# Mutating a minibinder against a Chromatiaceae response regulator

The target is a response regulator transcription factor from Chromatiaceae, possibly one domain of it.

Target sequence: MTEHVLLIDDDPHQLFAASLLIQRFRFQVTTASTGTEGLALAQTLRPDIIVCDIMMPPPNGFTLKALLAQDAQTADIPFIFLTARTLQADKLAALEHGVDDYLTKPFHPEELAGRIRAVLRRYDIGRRQGRAEGGV

Starting 91-residue minibinder: MKLRFKLPKRAKTRDELLEQIAYLLLRASQAFEAVAAKKLAETHSTYEDIPSSPEYREFRKYRPEFASRFLREALRAIENDEAELEFEIPE

Co-folded model of the target and the binder:
Amino acid sequence: MTEHVLLIDDDPHQLFAASLLIQRFRFQVTTASTGTEGLALAQTLRPDIIVCDIMMPPPNGFTLKALLAQDAQTADIPFIFLTARTLQADKLAALEHGVDDYLTKPFHPEELAGRIRAVLRRYDIGRRQGRAEGGV
Amino acid sequence: MKLRFKLPKRAKTRDELLEQIAYLLLRASQAFEAVAAKKLAETHSTYEDIPSSPEYREFRKYRPEFASRFLREALRAIENDEAELEFEIPE
């Protein structure tokens, strides 16, 4: 089964390029150009993972994550931030927002694909362990 | 400001060229955001504040020209068998 990635970024060049390039790693990719569009698509498509740029006009990536967390249908979807900064404040912000990972720009498409797979593997293992342990 | 980017070799097929153009557009987008982050970091207490700022909104208007120039210069450099692009950001 092909994993479905929702890629959210207001930069059309990043949306086009990242989508085209990561599809070569056997992902199905849907794109959104605003946080509002991304929220609606997450709710309707329930992708396997969301990859979201932080530097967007409102709602930005942090606000979008908070909105997704408020909805039980989307709260459990794994979430990766894309960020242009490596400062300690950016790491703390990512942890505070409960994201599964972040990836600093610049990155190669292989890096993004590898991060997506790593997160999905952890999510799948955690789901199986939780189901076995909590199967009541 | 001058930025340096490693360049791929000249594409040999249409599929390679499409992938190369997509890669260059990704690099242009990432370079633009790195410049924005650097220029705006001194005026904001957190990275979270930058996307909502009037300064970032104004800077984003430059994004299409930045990407167009980056792509043209990168493709020209690749055609000349150059391994790196030196890309100048005017101030």

Binder helix 1 lies along the target helix bearing Gln14, Ala17, Leu21 and Arg24 and reaches the target loop around Lys105. Helix 2 covers target Met55, and helix 3 faces target Asp10 and Asp11. All structures and outcomes are computed predictions, untested by experiment.

Each step mutates the parent, the best binder so far. Mutated residues are always the binder's, and the residues they contact are the target's. Because mutations come in groups, individual explanations are inferences.

## Step 1: Ala22Gln, Leu26Ile, Ser29Gln, Pro51Gly

Ala22 rests on target Ala17 and Leu21, and Leu26 on Gln14, Phe107 and Pro109. Ser29 hydrogen-bonds to Asp11 and Gln14, while Pro51 touches Met55 and Asn60. The variant shows a large loss of predicted affinity. It finds no reliable pose, perhaps because two glutamines crowd spaces that held small residues.

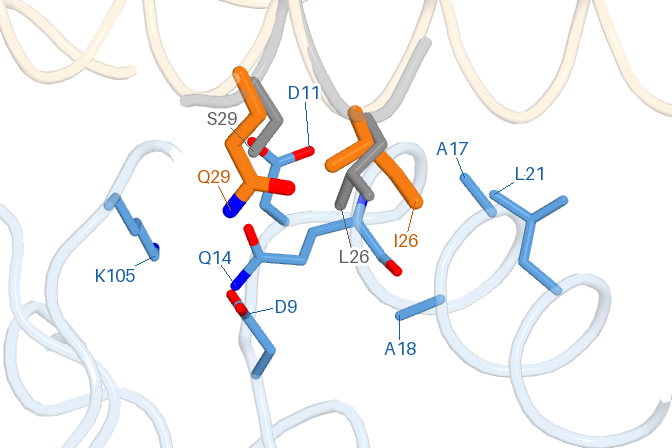
Leu26Ile and Ser29Gln overlaid on the parent pose near target Gln14 and Leu21, with old side chains gray, new ones orange and target residues blue. In every panel, a dashed line is a polar contact in that particular model; the text goes by what most predictions agree on, which may be fewer bonds.

## Step 2: Glu19Asp, Ser29Thr, Ala34Glu, Pro51Gln

Glu19 touches target Leu21 and forms a salt bridge with Arg24; Ala34 has no steady partner. Ser29 and Pro51 sit as before. The binder is predicted to hold less tightly. The pose shifts, and Asp19, Thr29 and Gln51 lose target Leu21, Asp11 and Asn60, respectively, which may explain the decline.

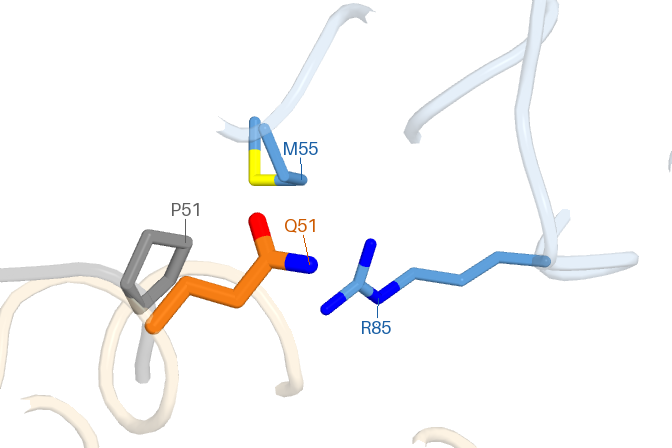
Pro51Gln near target Met55 and Arg85, with the parent overlaid on the new pose.

## Step 3: Leu26Glu, Ala37Lys, Tyr47Phe, Arg60Val

Besides Leu26, this changes the uncontacted Ala37, Tyr47, which hydrogen-bonds to the target Ala84 backbone, and Arg60, which pairs with Asp10. Predicted affinity falls steeply, and no dependable pose emerges. Burying a charge at 26 while removing two polar contacts is probably costly.

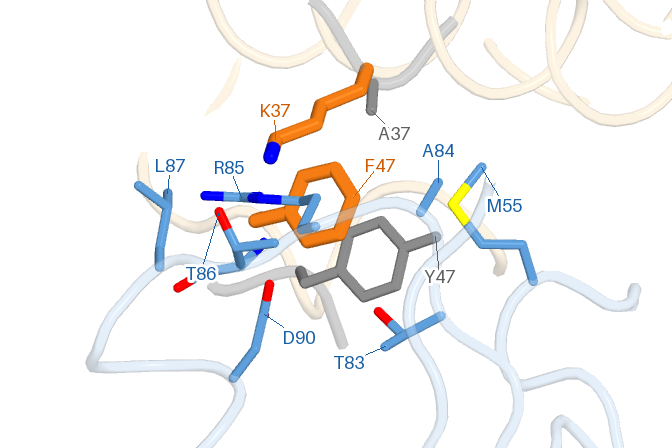
Tyr47Phe and Ala37Lys overlaid on the parent pose near target Met55 and Ala84.

## Step 4: Asp15Gln, Ala22Val, Arg60Tyr, Arg63Asn

Asp15 lacks steady contacts, Ala22 meets target Ala17 and Leu21, and the arginines pair with Asp10 and, for Arg63, Asp11. The result is a loss of predicted affinity. Val22 adds target Leu20 and Tyr60 hydrogen-bonds to Asp11 and Gln14, but these apparently cannot replace the salt bridges.

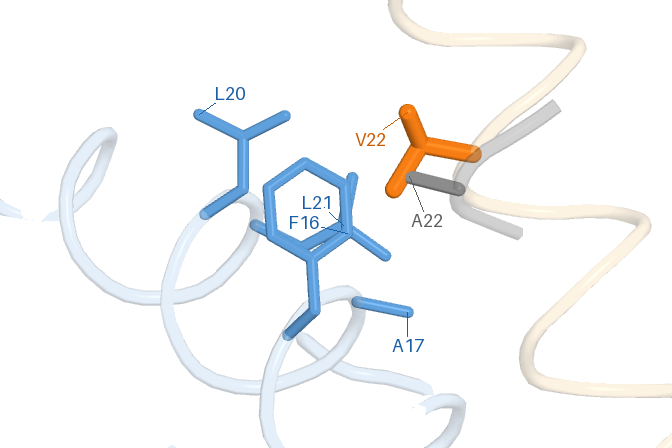
Ala22Val beside target Ala17, Leu20 and Leu21.

## Step 5: Tyr23Asn, Leu26Thr, Glu33Gly, Arg60Leu

Tyr23 lies on target His108 and Pro109, and Glu33 pairs with Lys105; Leu26 and Arg60 retain their starting partners. Binding is expected to be much weaker. The three smaller helix 1 residues only graze the target, and Leu60 keeps Pro57 but not Asp10, suggesting that both packing and charge pairing suffer.

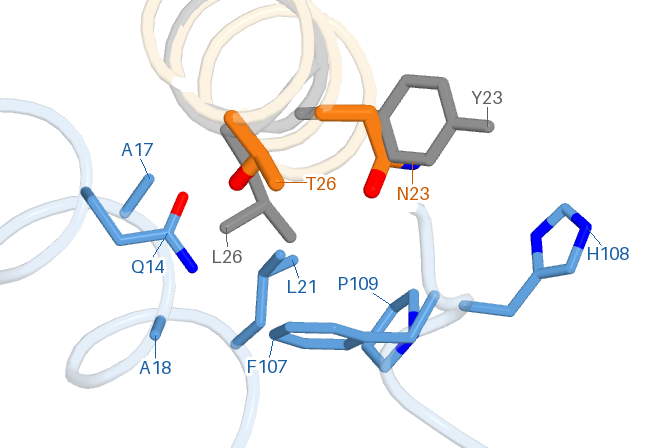
Leu26Thr and Tyr23Asn near target Gln14, Leu21 and Pro109.

## Step 6: Leu18Tyr, Gln30Leu, Ala37Lys, Arg63Thr

Leu18 touches target Leu20, Gln30 hydrogen-bonds to the Phe107 backbone, Ala37 is free, and Arg63 bridges both aspartates. Computed affinity drops sharply. Tyr18 and Thr63 make scant contact, Leu30 cannot form the hydrogen bond, and Lys37 approaches target Lys105, where like charges probably repel.

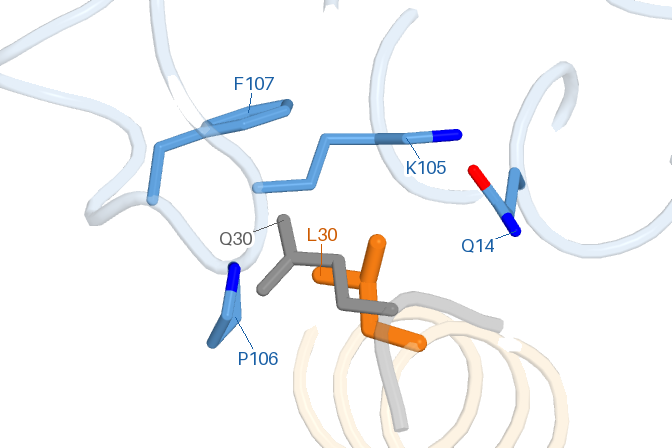
Gln30Leu beside target Lys105, Pro106 and Phe107.

## Step 7: Ala22Asp, Ser29Ala, Thr46Leu, Ser52His

Ala22 faces nonpolar target side chains and Ser29 hydrogen-bonds to Asp11 and Gln14, whereas Thr46 and Ser52 contribute little contact. The predicted loss is large, with no credible pose. A carboxylate against target Ala17 and Leu21 is a plausible cause.

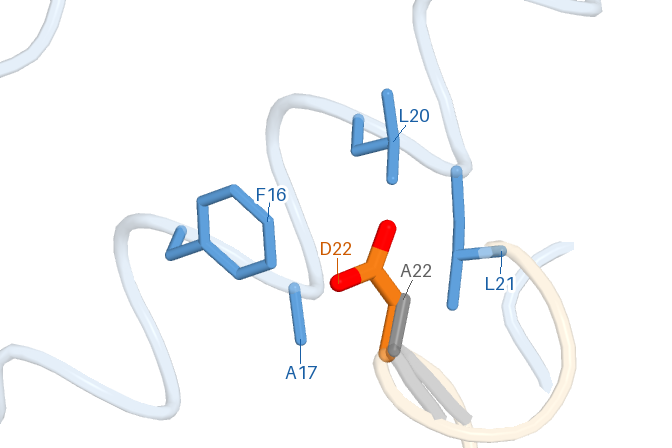
Ala22Asp overlaid on the parent pose near target Ala17 and Leu21.

## Step 8: Glu19Ser, Leu26Phe, Ala36Val, Arg60Tyr

Glu19 and Arg60 pair with target Arg24 and Asp10, Leu26 lies between Gln14 and Pro109, and Ala36 has no steady partner. The variant is predicted to bind less tightly. Phe26 reaches further, adding target Ala17, Ala18, Leu21 and His108, but the loss of two salt bridges may outweigh that packing.

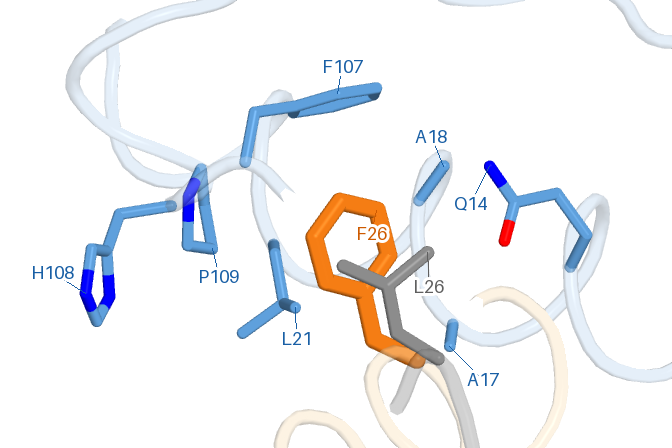
Leu26Phe among target Gln14, Ala17, Leu21 and Phe107.

## Step 9: Glu19Trp, Tyr23Gln, Ala37Ile, Ile50Tyr

Glu19 meets target Leu21 and Arg24, Tyr23 meets His108 and Pro109, Ile50 touches Met55, and Ala37 makes no steady contact. Predicted affinity rises, and this variant becomes the parent.

Trp19 lies against target Leu21 and Arg24, while binder Glu16 takes over the salt bridge. Gln23 contacts Leu21, Ile37 reaches Met55, Ala84 and Arg85, and Tyr50 adds a hydrogen bond to Arg85. Broader nonpolar coverage plausibly outweighs the hydrogen bonds lost at binder positions 23 and 29.

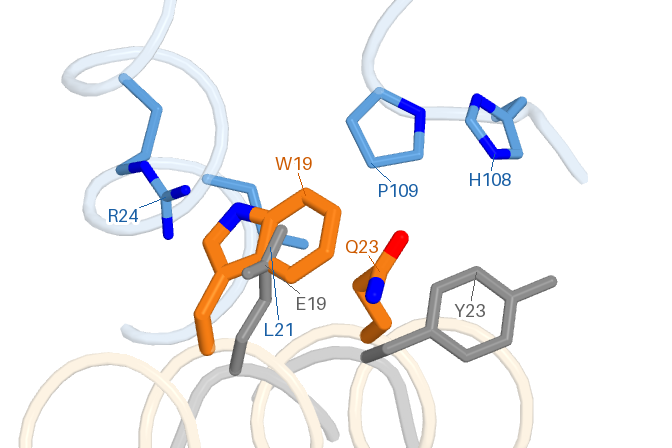
Glu19Trp and Tyr23Gln near target Leu21, Arg24 and Pro109.

## Step 10: Leu26Asp, Glu33Gln, Glu48Ile, Tyr50Asn

Leu26 now sits on target Gln14, Ala17 and Leu21. Glu33 pairs with Lys105, Glu48 touches Phe62, and Tyr50 meets Met55 and Arg85. The variant suffers a large predicted loss and has no reliable pose. Charge in the nonpolar patch and a neutralized salt bridge are likely contributors.

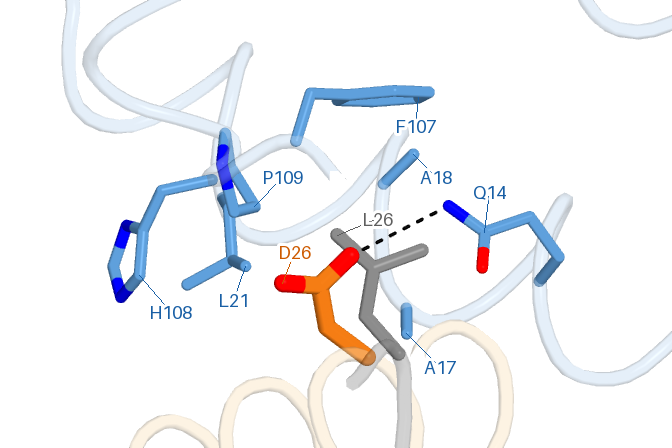
Leu26Asp near target Gln14, Ala17 and Leu21.

## Step 11: Ala22Phe, Leu25Lys, Tyr50Pro, Tyr56Phe

Ala22 nestles against target Ala17, Leu20 and Leu21, Leu25 touches His13, and both tyrosines contact Met55, Tyr56 also hydrogen-bonding to its backbone. Much weaker binding is expected. No trustworthy pose forms; Phe22 may be too bulky, and Pro50 may distort helix 2.

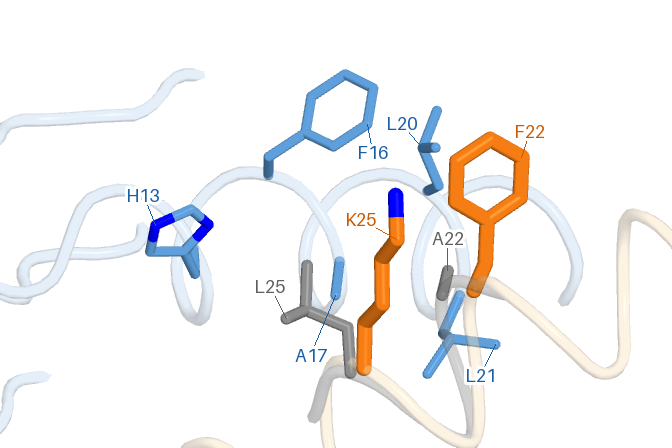
Ala22Phe and Leu25Lys near target His13, Ala17 and Leu20.

## Step 12: Ser29Thr, Tyr47Val, Pro51Thr, Ser68Asn

Ser29 touches target Gln14, Tyr47 spans Ile54, Met55, Phe62 and Arg85 and hydrogen-bonds to Thr83, Pro51 covers Met55 and Met56, and Ser68 is free. Computed affinity rises, and all four mutations are carried forward.

Val47 fits against target Ile54, Met55, Asn60 and Phe62, while Thr29 and Thr51 keep their predecessors' partners. Asn68 hydrogen-bonds to target His13, and binder Glu48 to Asn60. The smaller valine may let helix 2 settle better, although no mutation can be credited alone.

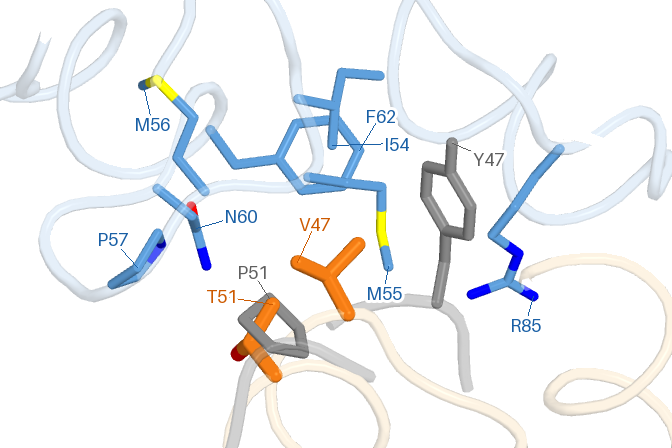
Tyr47Val and Pro51Thr near target Ile54, Met55, Asn60 and Phe62.

## Step 13: Glu16Gly, Gln23Pro, Leu26Asn, Ala67Glu

Glu16 pairs with target Arg24, Gln23 and Leu26 share Leu21, and Ala67 touches His13. A large loss of affinity is predicted, without a dependable pose. Glycine and proline probably destabilize helix 1, and asparagine is poorly suited to the nonpolar patch.

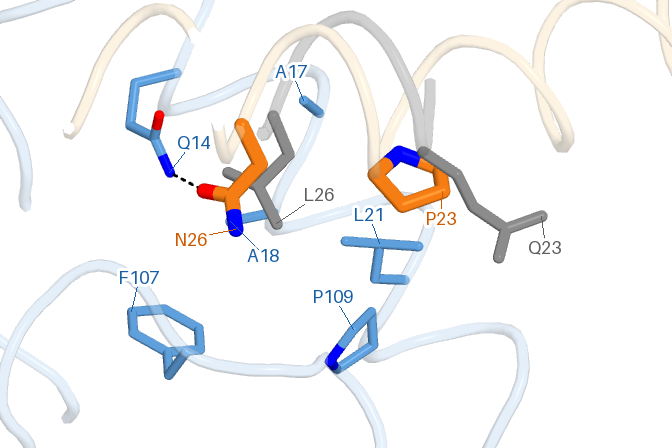
Leu26Asn and Gln23Pro near target Ala17, Leu21 and Pro109.

## Step 14: Glu16Ala, Leu25Tyr, Glu33Thr, Ile37Ser

The glutamates pair with target Arg24 and Lys105, Leu25 covers His13 and Ala17, and Ile37 covers Met55 and Ala84. The binder is expected to hold far less tightly. Tyr25 keeps its partners, but both salt bridges vanish and Ser37 only brushes the surface, which probably accounts for the decline.

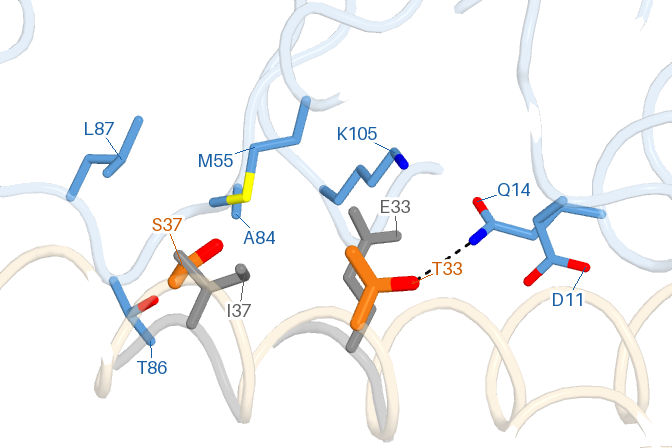
Glu33Thr and Ile37Ser near target Met55, Ala84 and Lys105.

## Step 15: Glu16Asp, Leu26Val, Glu33Asp, Ile37Glu

Glu16, Glu33 and Ile37 start as in the previous step, and Leu26 spans target Gln14, Ala17 and Leu21. Predicted affinity falls markedly. Both salt bridges survive, but Val26 loses Gln14, Asp33 lies near target Asp11 as well as Asp53, and Glu37 puts charge against Met55. Charge pairing alone seems insufficient.

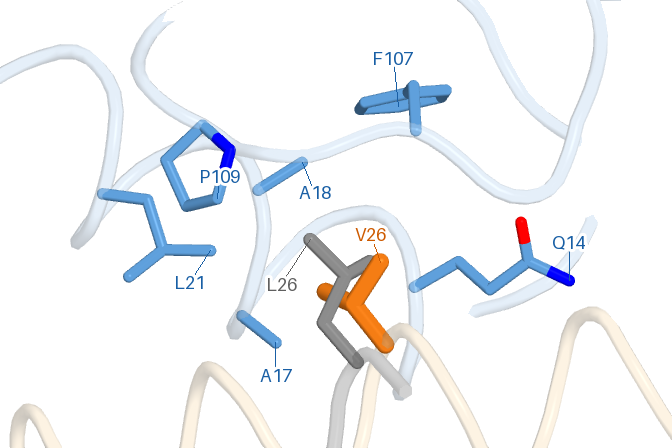
Leu26Val near target Gln14, Ala17 and Leu21.

## Step 16: Leu26Val, Ala41Gly, Arg60Asn, Pro64Lys

Alongside Leu26, this changes Arg60, paired with target Asp10, and Ala41 and Pro64, which skim Leu87 and His13. The variant shows a large predicted loss. Val26 trades target Gln14 for Ala18, positions 41 and 64 remain marginal, and Asn60 forfeits the salt bridge, a likely part of the cost.

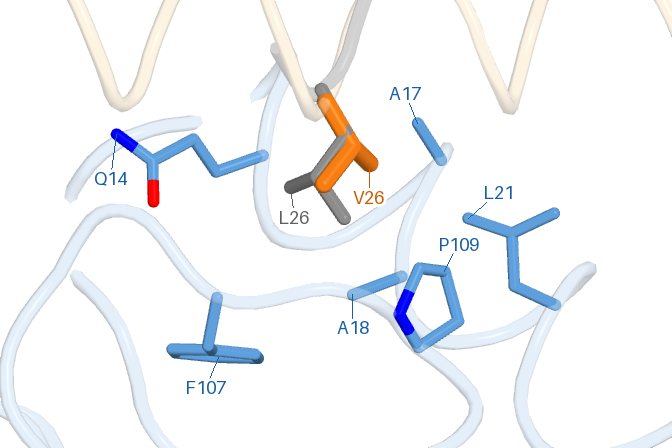
Leu26Val beside target Ala17, Ala18 and Leu21.

## Step 17: Gln23Glu, Leu26Val, Glu33Leu, Arg63Ile

Gln23 and Leu26 contact target Leu21, Glu33 pairs with Lys105, and Arg63 with Asp10 and Asp11. Binding is predicted to be far weaker, and no credible pose results. Nonpolar residues at 33 and 63 would leave those target charges without their partners.

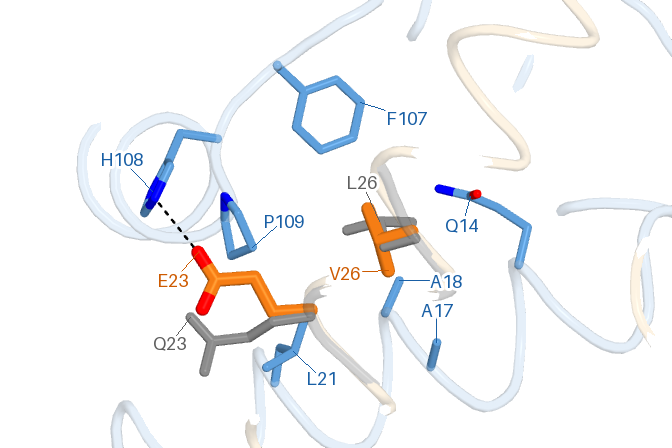
Leu26Val and Gln23Glu near target Leu21 and Pro109.

## Step 18: Trp19Ser, Thr29Tyr, Glu33Asn, Ile37Val

Trp19 covers target Leu21 and Arg24, Thr29 touches Gln14, Glu33 pairs with Lys105, and Ile37 meets Met55 and Ala84. Computed affinity drops steeply. Tyr29 adds target Asp11, but Ser19 and Asn33 make little contact, Val37 leaves Met55, and binder Glu16 releases Arg24. Both ends of helix 1 appear to loosen.

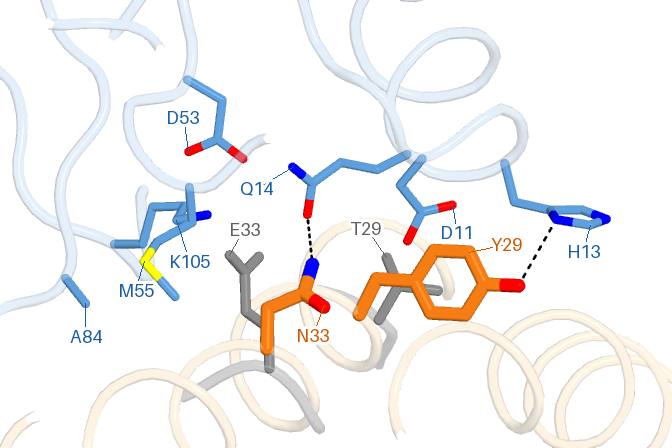
Thr29Tyr and Glu33Asn near target Asp11, Gln14 and Lys105.

## Step 19: Gln23Met, Leu26Val, Ser45Asn, Thr51Ile

Gln23 and Leu26 share target Leu21, Thr51 covers Met55 and Met56, and Ser45 has no steady partner. The variant brings a loss of predicted affinity. Met23 adds target Pro109 and Ile51 adds Pro58 and Asn60, while Val26 again loses Gln14. The shorter valine may be responsible, but the contacts do not settle this.

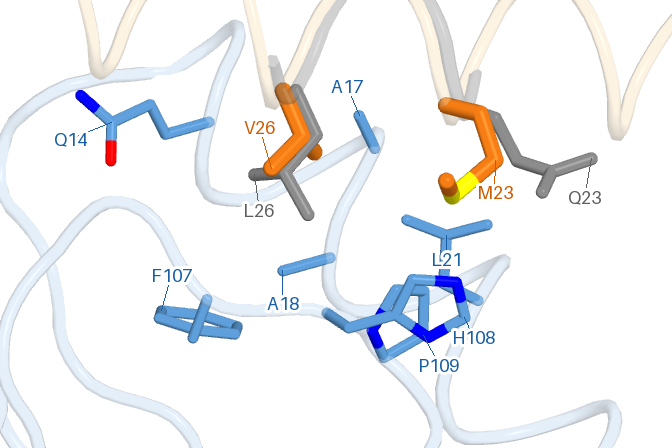
Leu26Val and Gln23Met near target Gln14, Leu21 and Pro109.

## The final design and what the predictions favor

The best design is the step 12 variant, which also carries the step 9 mutations and is predicted to bind far better than the start, with a confidently modelled interface.

Final sequence: MKLRFKLPKRAKTRDELLWQIAQLLLRATQAFEAVAIKKLAETHSTVEDYTSSPEYREFRKYRPEFANRFLREALRAIENDEAELEFEIPE

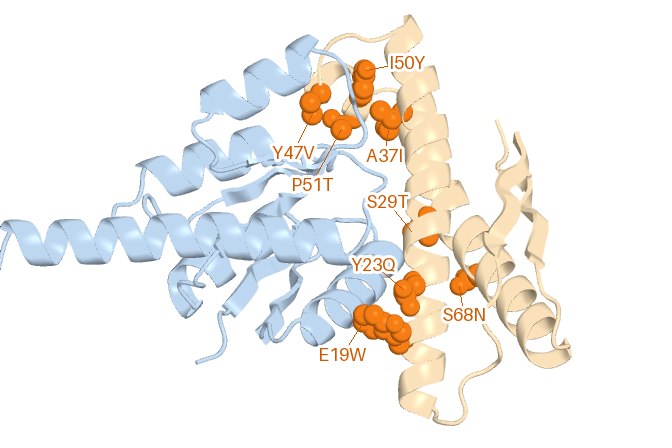
The final complex, with the target pale blue, the binder pale orange and side chains differing from the start shown as orange spheres.

The predictions favor nonpolar coverage of two target patches. Around target Ala17 and Leu21, the binder does best with a large aromatic at 19, alanine at 22 and leucine at 26. Every variant replacing Leu26 fares worse, though always alongside other mutations. Around target Met55, the favored set is Ile37, Val47, Tyr50, Thr51 and Tyr56.

Complementary charges frame these patches: binder Glu16 meets target Arg24, Glu33 meets Lys105, and Arg60 and Arg63 meet the Asp10 and Asp11 pair. Hydrogen bonds from binder Gln30, Glu48 and Asn68 reach the target Phe107 backbone, Asn60 and His13, respectively.

The predictions argue against charge at binder positions 22, 26 and 37, bulk at 22, shortened side chains at 26 and 33, new helix-breaking residues in helix 1, and giving up salt bridges without a replacement.